Researcher: One phenylalanine on a target helix is where the starting nanobody's CDR1, CDR2 and CDR3 converge. The target is a Knr4/Smi1-like domain-containing protein from Alphaproteobacteria.

Target: MTYEYLKQFIPGGSEVNDNWFLPLKSEEIVTAEQKLGVNFPSQLRSFYQEIGFGMLRSPEIPPAGYEFYNNNEILPPLVVAHFSKEIIRFRTETIEGPAECEDHWMSNATLEMLEPGDLPFFEIGDSSRFLIMRPASHDPNAVWTPSHIKIEDSFERFIWRLYYESPWFYDDIIEAHYNKSRLS

Starting nanobody: EVQLVESGGGLVRAGGSLRLSCAASLRTYLLAFAKFGWFRQDPGKEREFVAAIYWGIGYTSYPDSVKGRFTISKDNARNAVYLQMNNLKPEDTAVYYCAVDNLLFKDLKERRYWGQGTQVTVSS

Predicted starting complex, target first:
């Protein structure tokens, strides 16, 4: 059982400082895949089947500068399917919008890097940013930013690191990439 | 820029009902990616998750403590979300906050937009 260590948080509680997950029915997973036109990557699909969806959070007070990363969410499959389709619509339609006038939007350049079938499966803390998986790629179980920074080779390891190592380990990877880009 | 205004709080006897409203001044181009939530807070404690709705598809979620008693819903015409609270108990007494997340927000210093809160008091 790949995700056995998380079963203690099912059914989810309302405790602010604990991980919590809500189980899914197989019909919801299948319906989401039908809407997507592709299957979820195997490791994410197994997570939905074995655990469900919900929050990975630290019970400890985060250090200064990490307050925003304490409430990570694995999104429900129907929401992932909806967001995946809406991101492609948003990218492919001429939308007069935030990339030209607003500071609070993902850039058009980042949106153009998203491909049909990319899955925004994970909300980063309370920041309203996301990580993706790419079922059509050579690494369908790998975890990426929308700008194609690789966070982890495998969804299973990504989840394990969030629980056992750091609920914000992805931020160090993103920051290192940003700093390298500025130096080049 | 995002404004959330809660209303509908008040005093009610145990077993009673209240309906909270949250009017959002969110730009319409963001609604497809919006997640609205209700949270509640006792003095001296952290805010507790109560209900969420993903605006685009109407997907809802609840913790066990309120499941079956509370219902979150939306009104597309008014850009509003509601929390119908039935069979209220004294332990539901709290300040209730509306919140919105949006998947396309990029500003790490803005975690979630919050309303000012509305008091709900349930007497025995």
């Amino acid at each position: 059982m790949t995700y056995e260590y998380l079963k203690q948080f099912i059914p989810g509680g309302s405790e602010v400082n604990d991980n919590w997950f809500l189980p899914l029915k197989s019909e919801e997973i299948v319906t989401a895949e039908q809407k997507l036109g592709v299957n979820f990557p195997s490791q994410l699909r197994s997570f939905y089947q074995e655990i469900g969806f919900g929050m990975l959070r630290s019970p400890e007070i985060p250090p200064a500068g990490y307050e925003f990363y304490n409430n990570n969410e694995i999104l429900p499959p129907l929401v992932v399917a909806h967001f995946s389709k809406e991101i492609i619509r948003f990218r492919t339609e001429t939308i007069e919008g935030p990339a030209e006038c607003e500071d609070h939007w993902m850039s058009n350049a980042t949106l153009e890097m998203l491909e049909p079938g990319d899955l925004p499966f994970f909300e980063i803390g309370d920041s309203s940013r996301f990580l993706i998986m790419r079922p059509a790629s050579h690494d369908p179980n790998a975890v990426w930013t929308p700008s194609h920074i690789k966070i982890e080779d495998s969804f299973e390891r990504f989840i394990w690191r969030l629980y056992y190592e750091s609920p914000w380990f992805y931020d160090d990877i993103i920051e290192a990439h940003y700093n390298k880009s500025r130096l080049s | 820029e995002v404004q959330l205004v809660e209303s509908g709080g008040g005093l009610v006897r145990a077993g009673g009902s209240l309906r909270l409203s949250c009017a959002a001044s969110l730009r319409t181009y963001l609604l497809a990616f919006a997640k609205f939530g209700w949270f509640r807070q006792d003095p001296g404690k952290e805010r507790e998750f109560v209900a969420a709705i993903y605006w685009g598809i109407g997907y809802t979620s609840y913790p066990d403590s309120v499941k079956g008693r509370f219902t979150i819903s939306k009104d597309n015409a008014r850009n509003a979300v509601y929390l119908q609270m039935n069979n209220l108990k004294p332990e539901d007494t709290a300040v209730y906050y509306c919140a919105v997340d949006n998947l396309l927000f990029k500003d790490l210093k803005e975690r979630r937009y919050w309303g000012q809160g509305t008091q709900v008091t349930v007497s025995s």

Modeller: That is the target's Phe83, numbering sequentially along each chain rather than by an antibody scheme. Every structure and outcome here is computed, not measured.

Researcher: What does the first round, F33L/Y59I, do to the nanobody?

Modeller: It ranks far lower, with no reliable pose. The binder's Phe33, in CDR1, lies against target Phe83, Glu86 and Ile87. Its Tyr59, in CDR2, hydrogen-bonds to target Glu28 and contacts Phe53, Pro76, Leu78 and Val79. Smaller aliphatic side chains may cover these surfaces poorly.

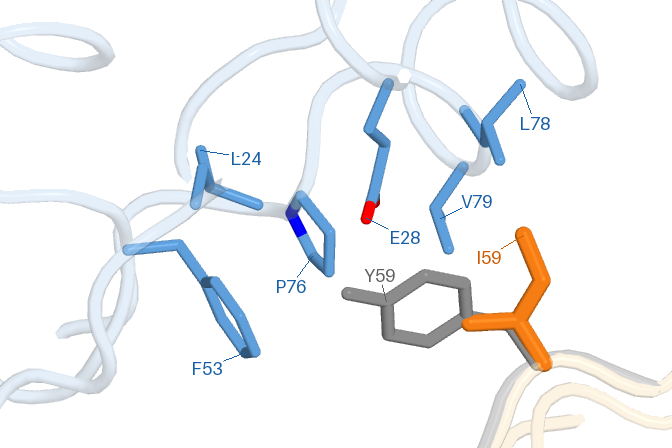
Y59I near target Glu28, Phe53 and Val79, with the old side chain gray, the new one orange and target residues blue. Only one of the repeated predictions is pictured each time, with dashes for its possible hydrogen bonds; the text counts only contacts that most of the models share.

Researcher: And R27L/F33Y/L108F?

Modeller: This is predicted to bind far worse, and its placement is uncertain. Binder Arg27 and Leu108 have no consistent contacts, so suspicion falls on adding a hydroxyl to Phe33 beside the target's hydrophobic Phe83 and Ile87.

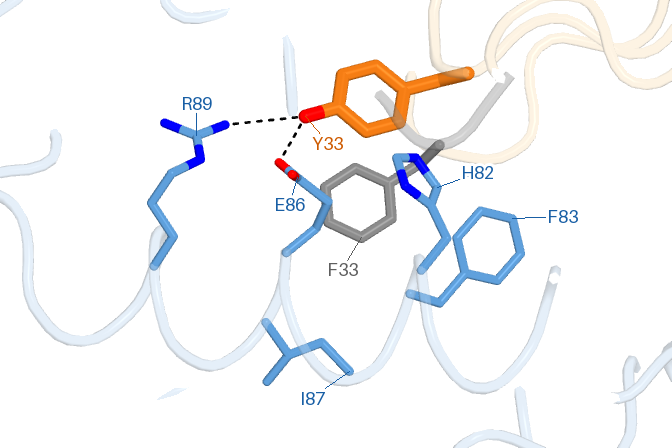
F33Y beside target Phe83, Glu86 and Ile87.

Researcher: What about K106R/R112D, both in CDR3?

Modeller: It ranks higher and becomes the baseline. The old lysine rests on target Asp103, His104 and Trp105, whereas Arg106 hydrogen-bonds to the backbone of target Met106. Position 112 gives up a salt bridge to target Asp126. The binder also shifts, bringing framework Phe39 and Arg47 onto target Val16, so the gain may be distributed.

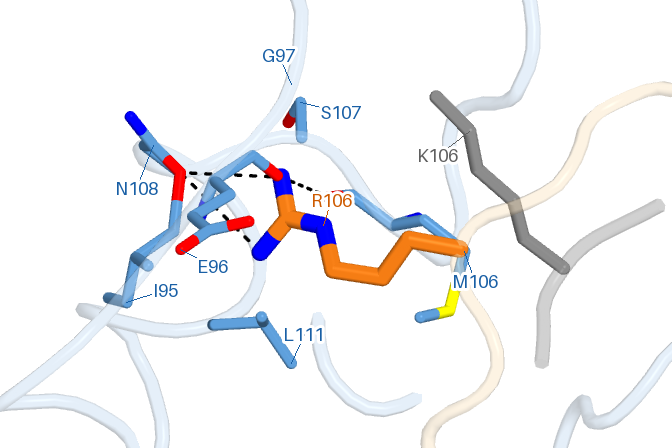
K106R near target Met106, Ser107 and Asn108.

Researcher: Next is A32N/L103I/D107N/K109D.

Modeller: That is predicted to bind better, and all four mutations carry forward. Asn32 keeps a backbone hydrogen bond to target His82 and adds contact with Glu86. Ile103 retains leucine's packing against target Phe83, Glu123 and Phe130, adding a backbone bond to Trp105. Asn107 only grazes the target, and Asp109 makes no lasting contact. The pose moves again, and no single mutation can be credited.

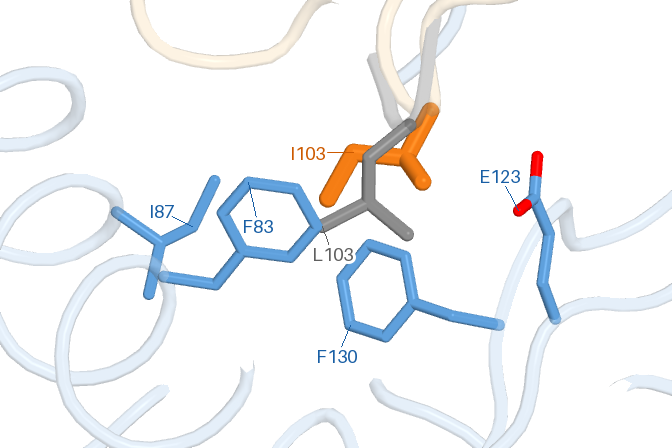
L103I among target Phe83, Glu123 and Phe130.

Researcher: How does G56T/Y59R/L104T/L108F fare?

Modeller: It ranks far lower, without a dependable pose. Arginine could pair with target Glu28, but seems a poor substitute for Tyr59's ring on the neighbouring hydrophobic surface. Threonine also shortens the CDR3 side chain touching target Phe90.

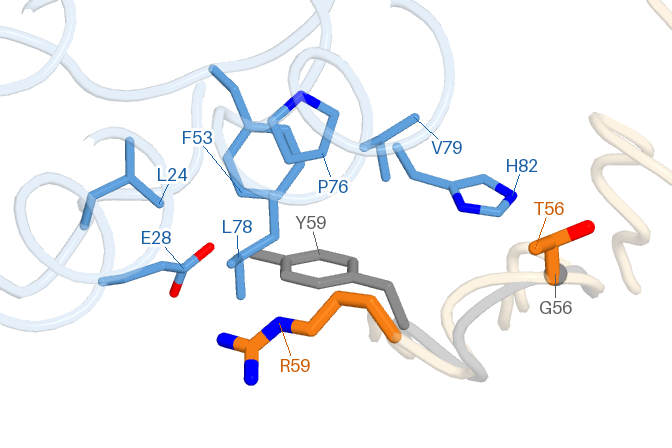
Y59R and G56T near target Glu28, Val79 and His82.

Researcher: And N32S/D101K/F105A?

Modeller: It ranks about level, so the baseline stays. Binder Asp101 sits near the like-charged target Glu123, while lysine forms salt bridges with both Glu123 and Glu73. Ser32 hydrogen-bonds to target Glu86, and position 105 switches its backbone bond from target Arg129 to Ser128. Losing the Phe105 ring might offset the improved charge pairing.

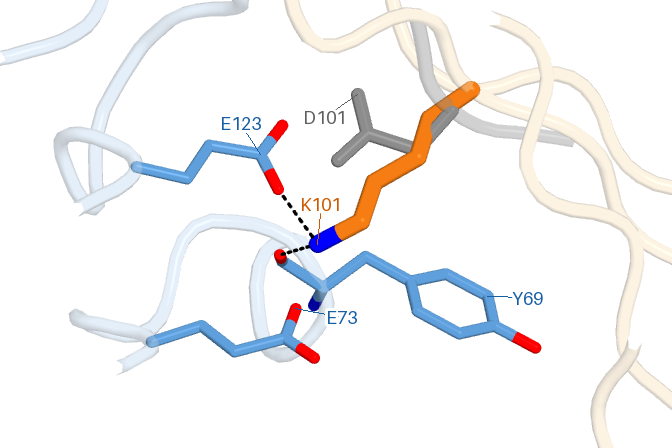
D101K near target Glu73 and Glu123.

Researcher: What happens with R106L/E110R?

Modeller: Predicted binding is essentially unchanged, and neither mutation is kept. Arg106, now bonded to the target backbone at Glu102 and His104, gives way to a leucine resting on Trp105, plausibly an even trade. Arg110 merely brushes target Tyr66.

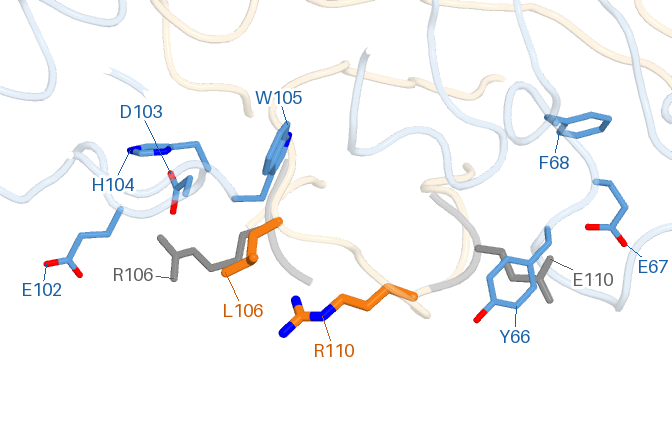
R106L and E110R near target Tyr66, His104 and Trp105.

Researcher: Then G58S/L104I/L108R?

Modeller: This ranks higher and is the new baseline. Leu104 touches target Phe90 and bonds to the Trp105 backbone; in the shifted pose, Ile104 instead nestles among Phe83, Ile87, Met106 and Phe130. That hydrophobic fit is the likeliest reason, though it is not isolated. Ser58 has no stable contact, and Arg108 only skims the target.

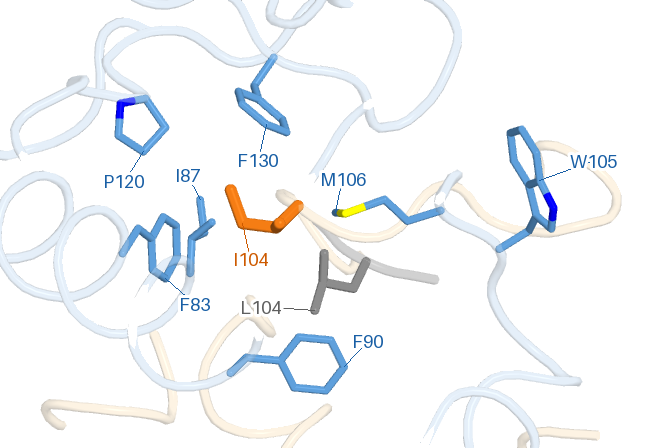
L104I among target Phe83, Ile87, Met106 and Phe130.

Researcher: What of G56V/Y59F/D101S/R106S?

Modeller: It is predicted to bind far worse, with no trustworthy pose. Phenylalanine keeps Tyr59's ring but cannot hydrogen-bond to target Glu28. Valine might also strain CDR2, where Gly56 grazes target His82.

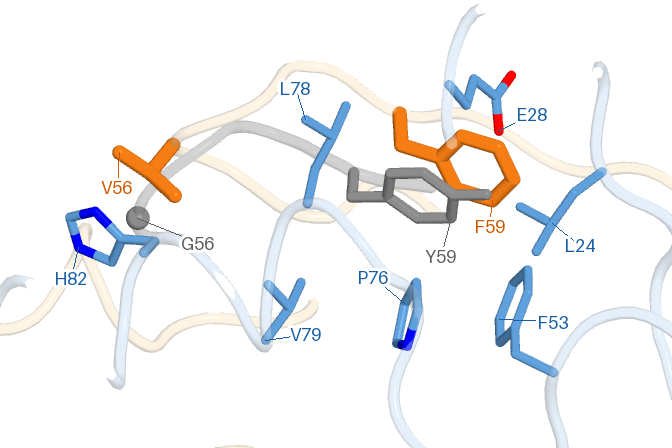
Y59F and G56V near target Glu28, Phe53 and His82.

Researcher: And I57D/R111S?

Modeller: The pair ranks far lower, and the pose is unresolved. The binder's Ile57 covers target Leu78, Val79 and His82, a largely nonpolar patch where burying aspartate is probably costly. Serine also removes the long side chain lying on target Tyr66.

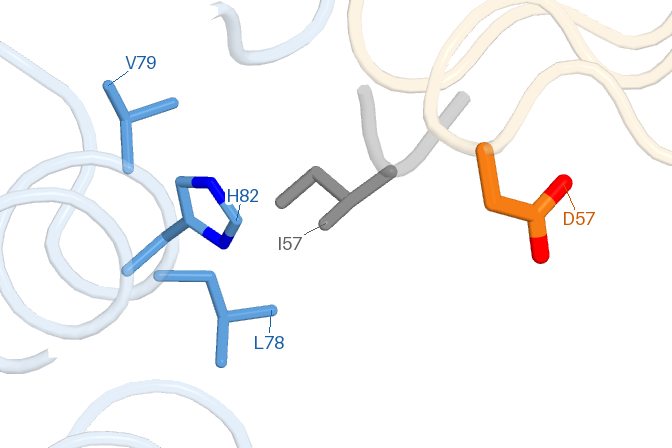
I57D beside target Leu78, Val79 and His82.

Researcher: How about L30E/N32S/K35N/Y59T?

Modeller: Predicted binding is far worse, with no clear placement. Ser32 appears harmless in round six. Likelier causes are losing CDR1 Lys35's salt bridge to target Glu73, and a threonine probably too short to reach Glu28 as Tyr59 does.

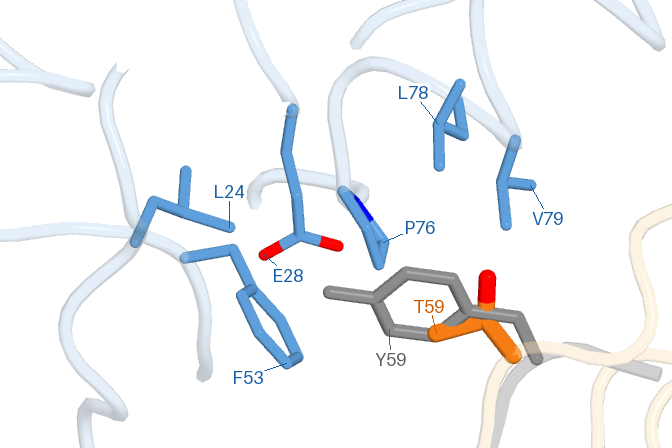
Y59T near target Glu28, Phe53 and Pro76.

Researcher: What does R27N/F33M/I57Q/R106H give?

Modeller: It ranks far lower and has no convincing pose. Binder Arg27 and Arg106 hardly touch the baseline's target. The greater losses are probably Phe33's rigid ring and Ile57's nonpolar branch, both lying on the helix around target His82.

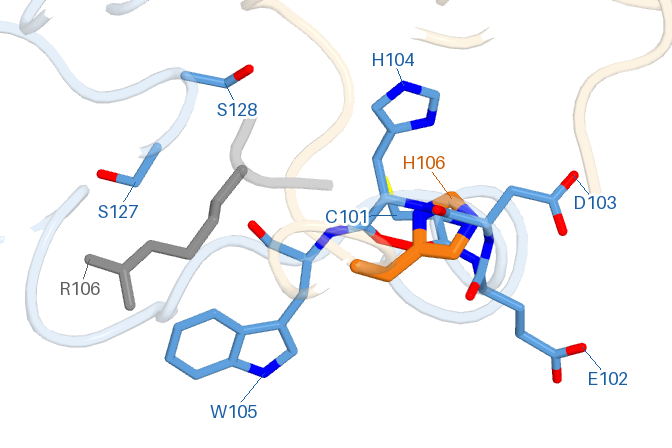
R106H near target Asp103, His104 and Trp105.

Researcher: And F33K/K35Y/Y59M?

Modeller: That is predicted to bind far worse, leaving the pose in doubt. It puts charge beside target Phe83 and Ile87, and removes the binder's partners for Glu73 and Glu28. Any of these could be responsible.

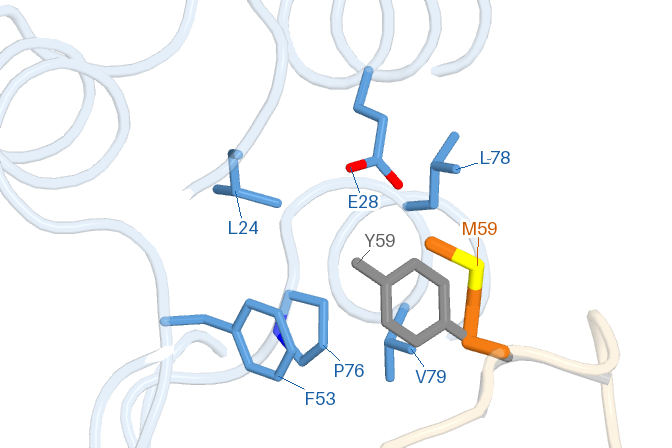
Y59M near target Glu28, Leu78 and Val79.

Researcher: Where does Y54L/D101G/I104L land?

Modeller: It ranks far lower, with no settled pose. Earlier baselines accommodate Leu104, which points toward the other mutations. CDR2's Tyr54 hydrogen-bonds to target Glu73 while contacting Leu75, Pro76 and Val79, and leucine cannot do both. Gly101 may also loosen CDR3.

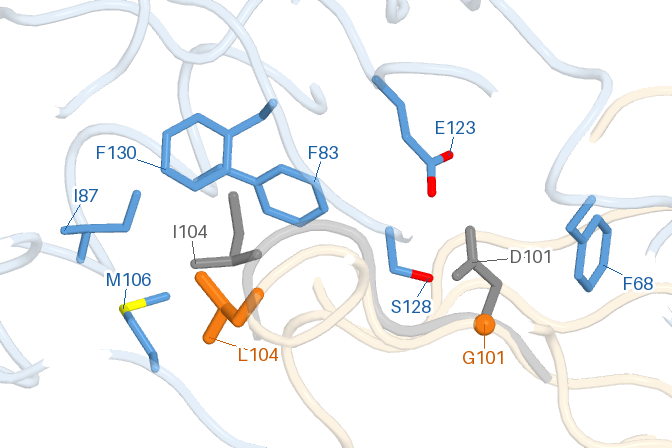
I104L and D101G near target Phe68, Phe83, Glu123 and Phe130.

Researcher: What about K35R/Y59F/R111L?

Modeller: Though partly conservative, it is predicted to bind far worse and lacks a credible pose. Arginine keeps the charge facing target Glu73 but changes its shape, and Leu111 replaces the arginine on target Tyr66. As in round nine, Tyr59's hydroxyl is gone, which suggests, without proving, that its bond to Glu28 matters.

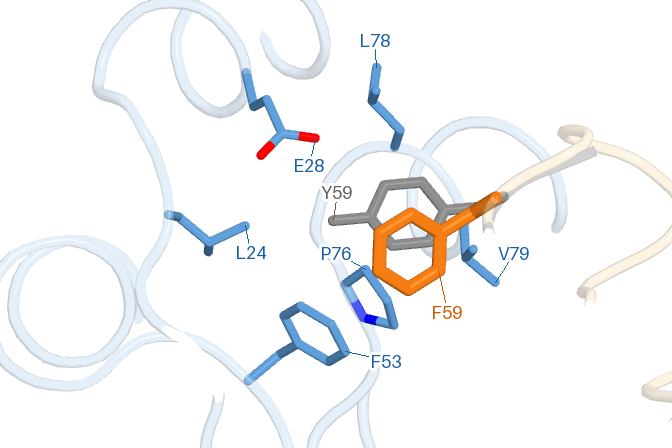
Y59F near target Glu28, Phe53 and Val79.

Researcher: And I103L/R106Q?

Modeller: It ranks lower, although a pose persists. Leu103 keeps isoleucine's contacts with target Phe83 and Glu123, adding Phe130 and a backbone bond to Trp105. Gln106 engages target Asp103 and Trp105, which arginine at most grazes. Framework Phe39 leaves target Val16, but the contacts do not really explain the drop.

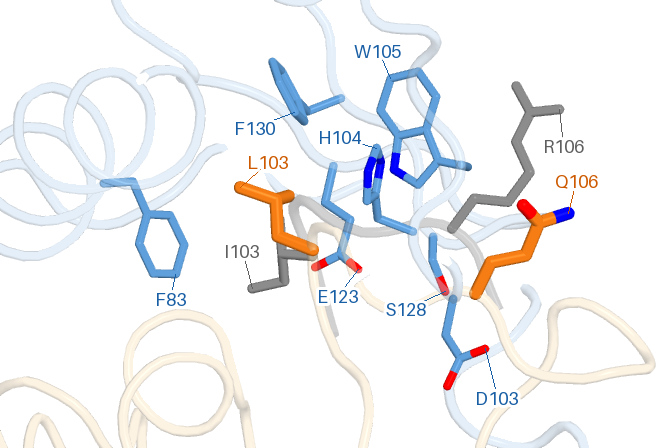
I103L and R106Q near target Phe83, Asp103, Trp105 and Phe130.

Researcher: How does F33T/D101Q/I104S/R106V do?

Modeller: It ranks far lower, with no reliable placement. Small polar residues replace binder Phe33 and Ile104, which probably leaves target Phe83 and Ile87 poorly covered.

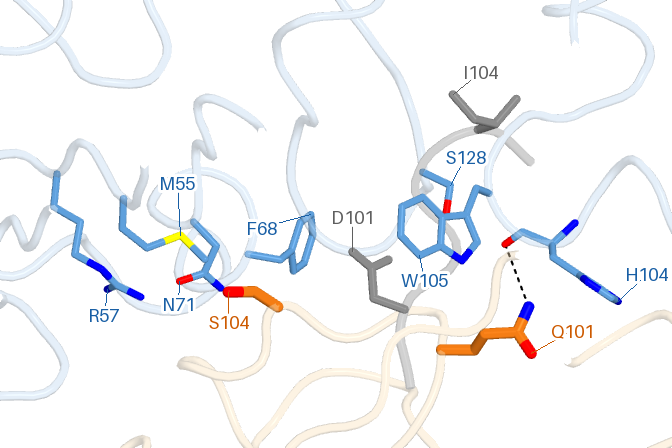
D101Q and I104S near target Phe68, His104 and Trp105.

Researcher: Which design is best overall?

Modeller: The baseline from round eight, carrying A32N/G58S/L103I/L104I/K106R/D107N/L108R/K109D/R112D. It is predicted to bind far better than the start, and its modelled interface is confident.

Final nanobody: EVQLVESGGGLVRAGGSLRLSCAASLRTYLLNFAKFGWFRQDPGKEREFVAAIYWGISYTSYPDSVKGRFTISKDNARNAVYLQMNNLKPEDTAVYYCAVDNIIFRNRDERDYWGQGTQVTVSS

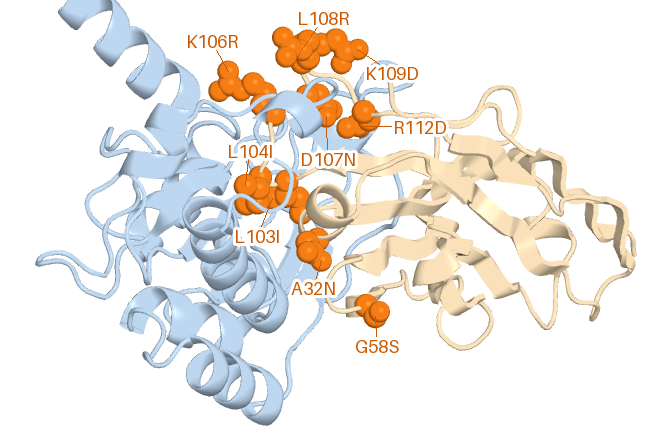
The final complex, with the target pale blue, the binder pale orange and side chains that differ from the start as orange spheres.

Researcher: So what does this target want from a binder?

Modeller: The predictions favor hydrophobic cover around target Phe83, Ile87 and Phe130, supplied by the binder's Phe33, Ile103 and Ile104. Over the patch around target Val79, they favor nonpolar Ile57 and tyrosines at 54 and 59, whose rings pack while their hydroxyls reach target Glu73 and Glu28. Binder Lys35 gives Glu73 a positive partner, and framework residues extend the interface toward target Ser14, Val16 and Phe68.

Binder positions 32, 101 and 106 appear more tolerant, and extra salt bridges need not raise the rank. The predictions argue against replacing Phe33, Tyr54 or Tyr59, disturbing Lys35, or putting polar side chains at 57 or 104. Every round changes several residues together, so these preferences remain inferences.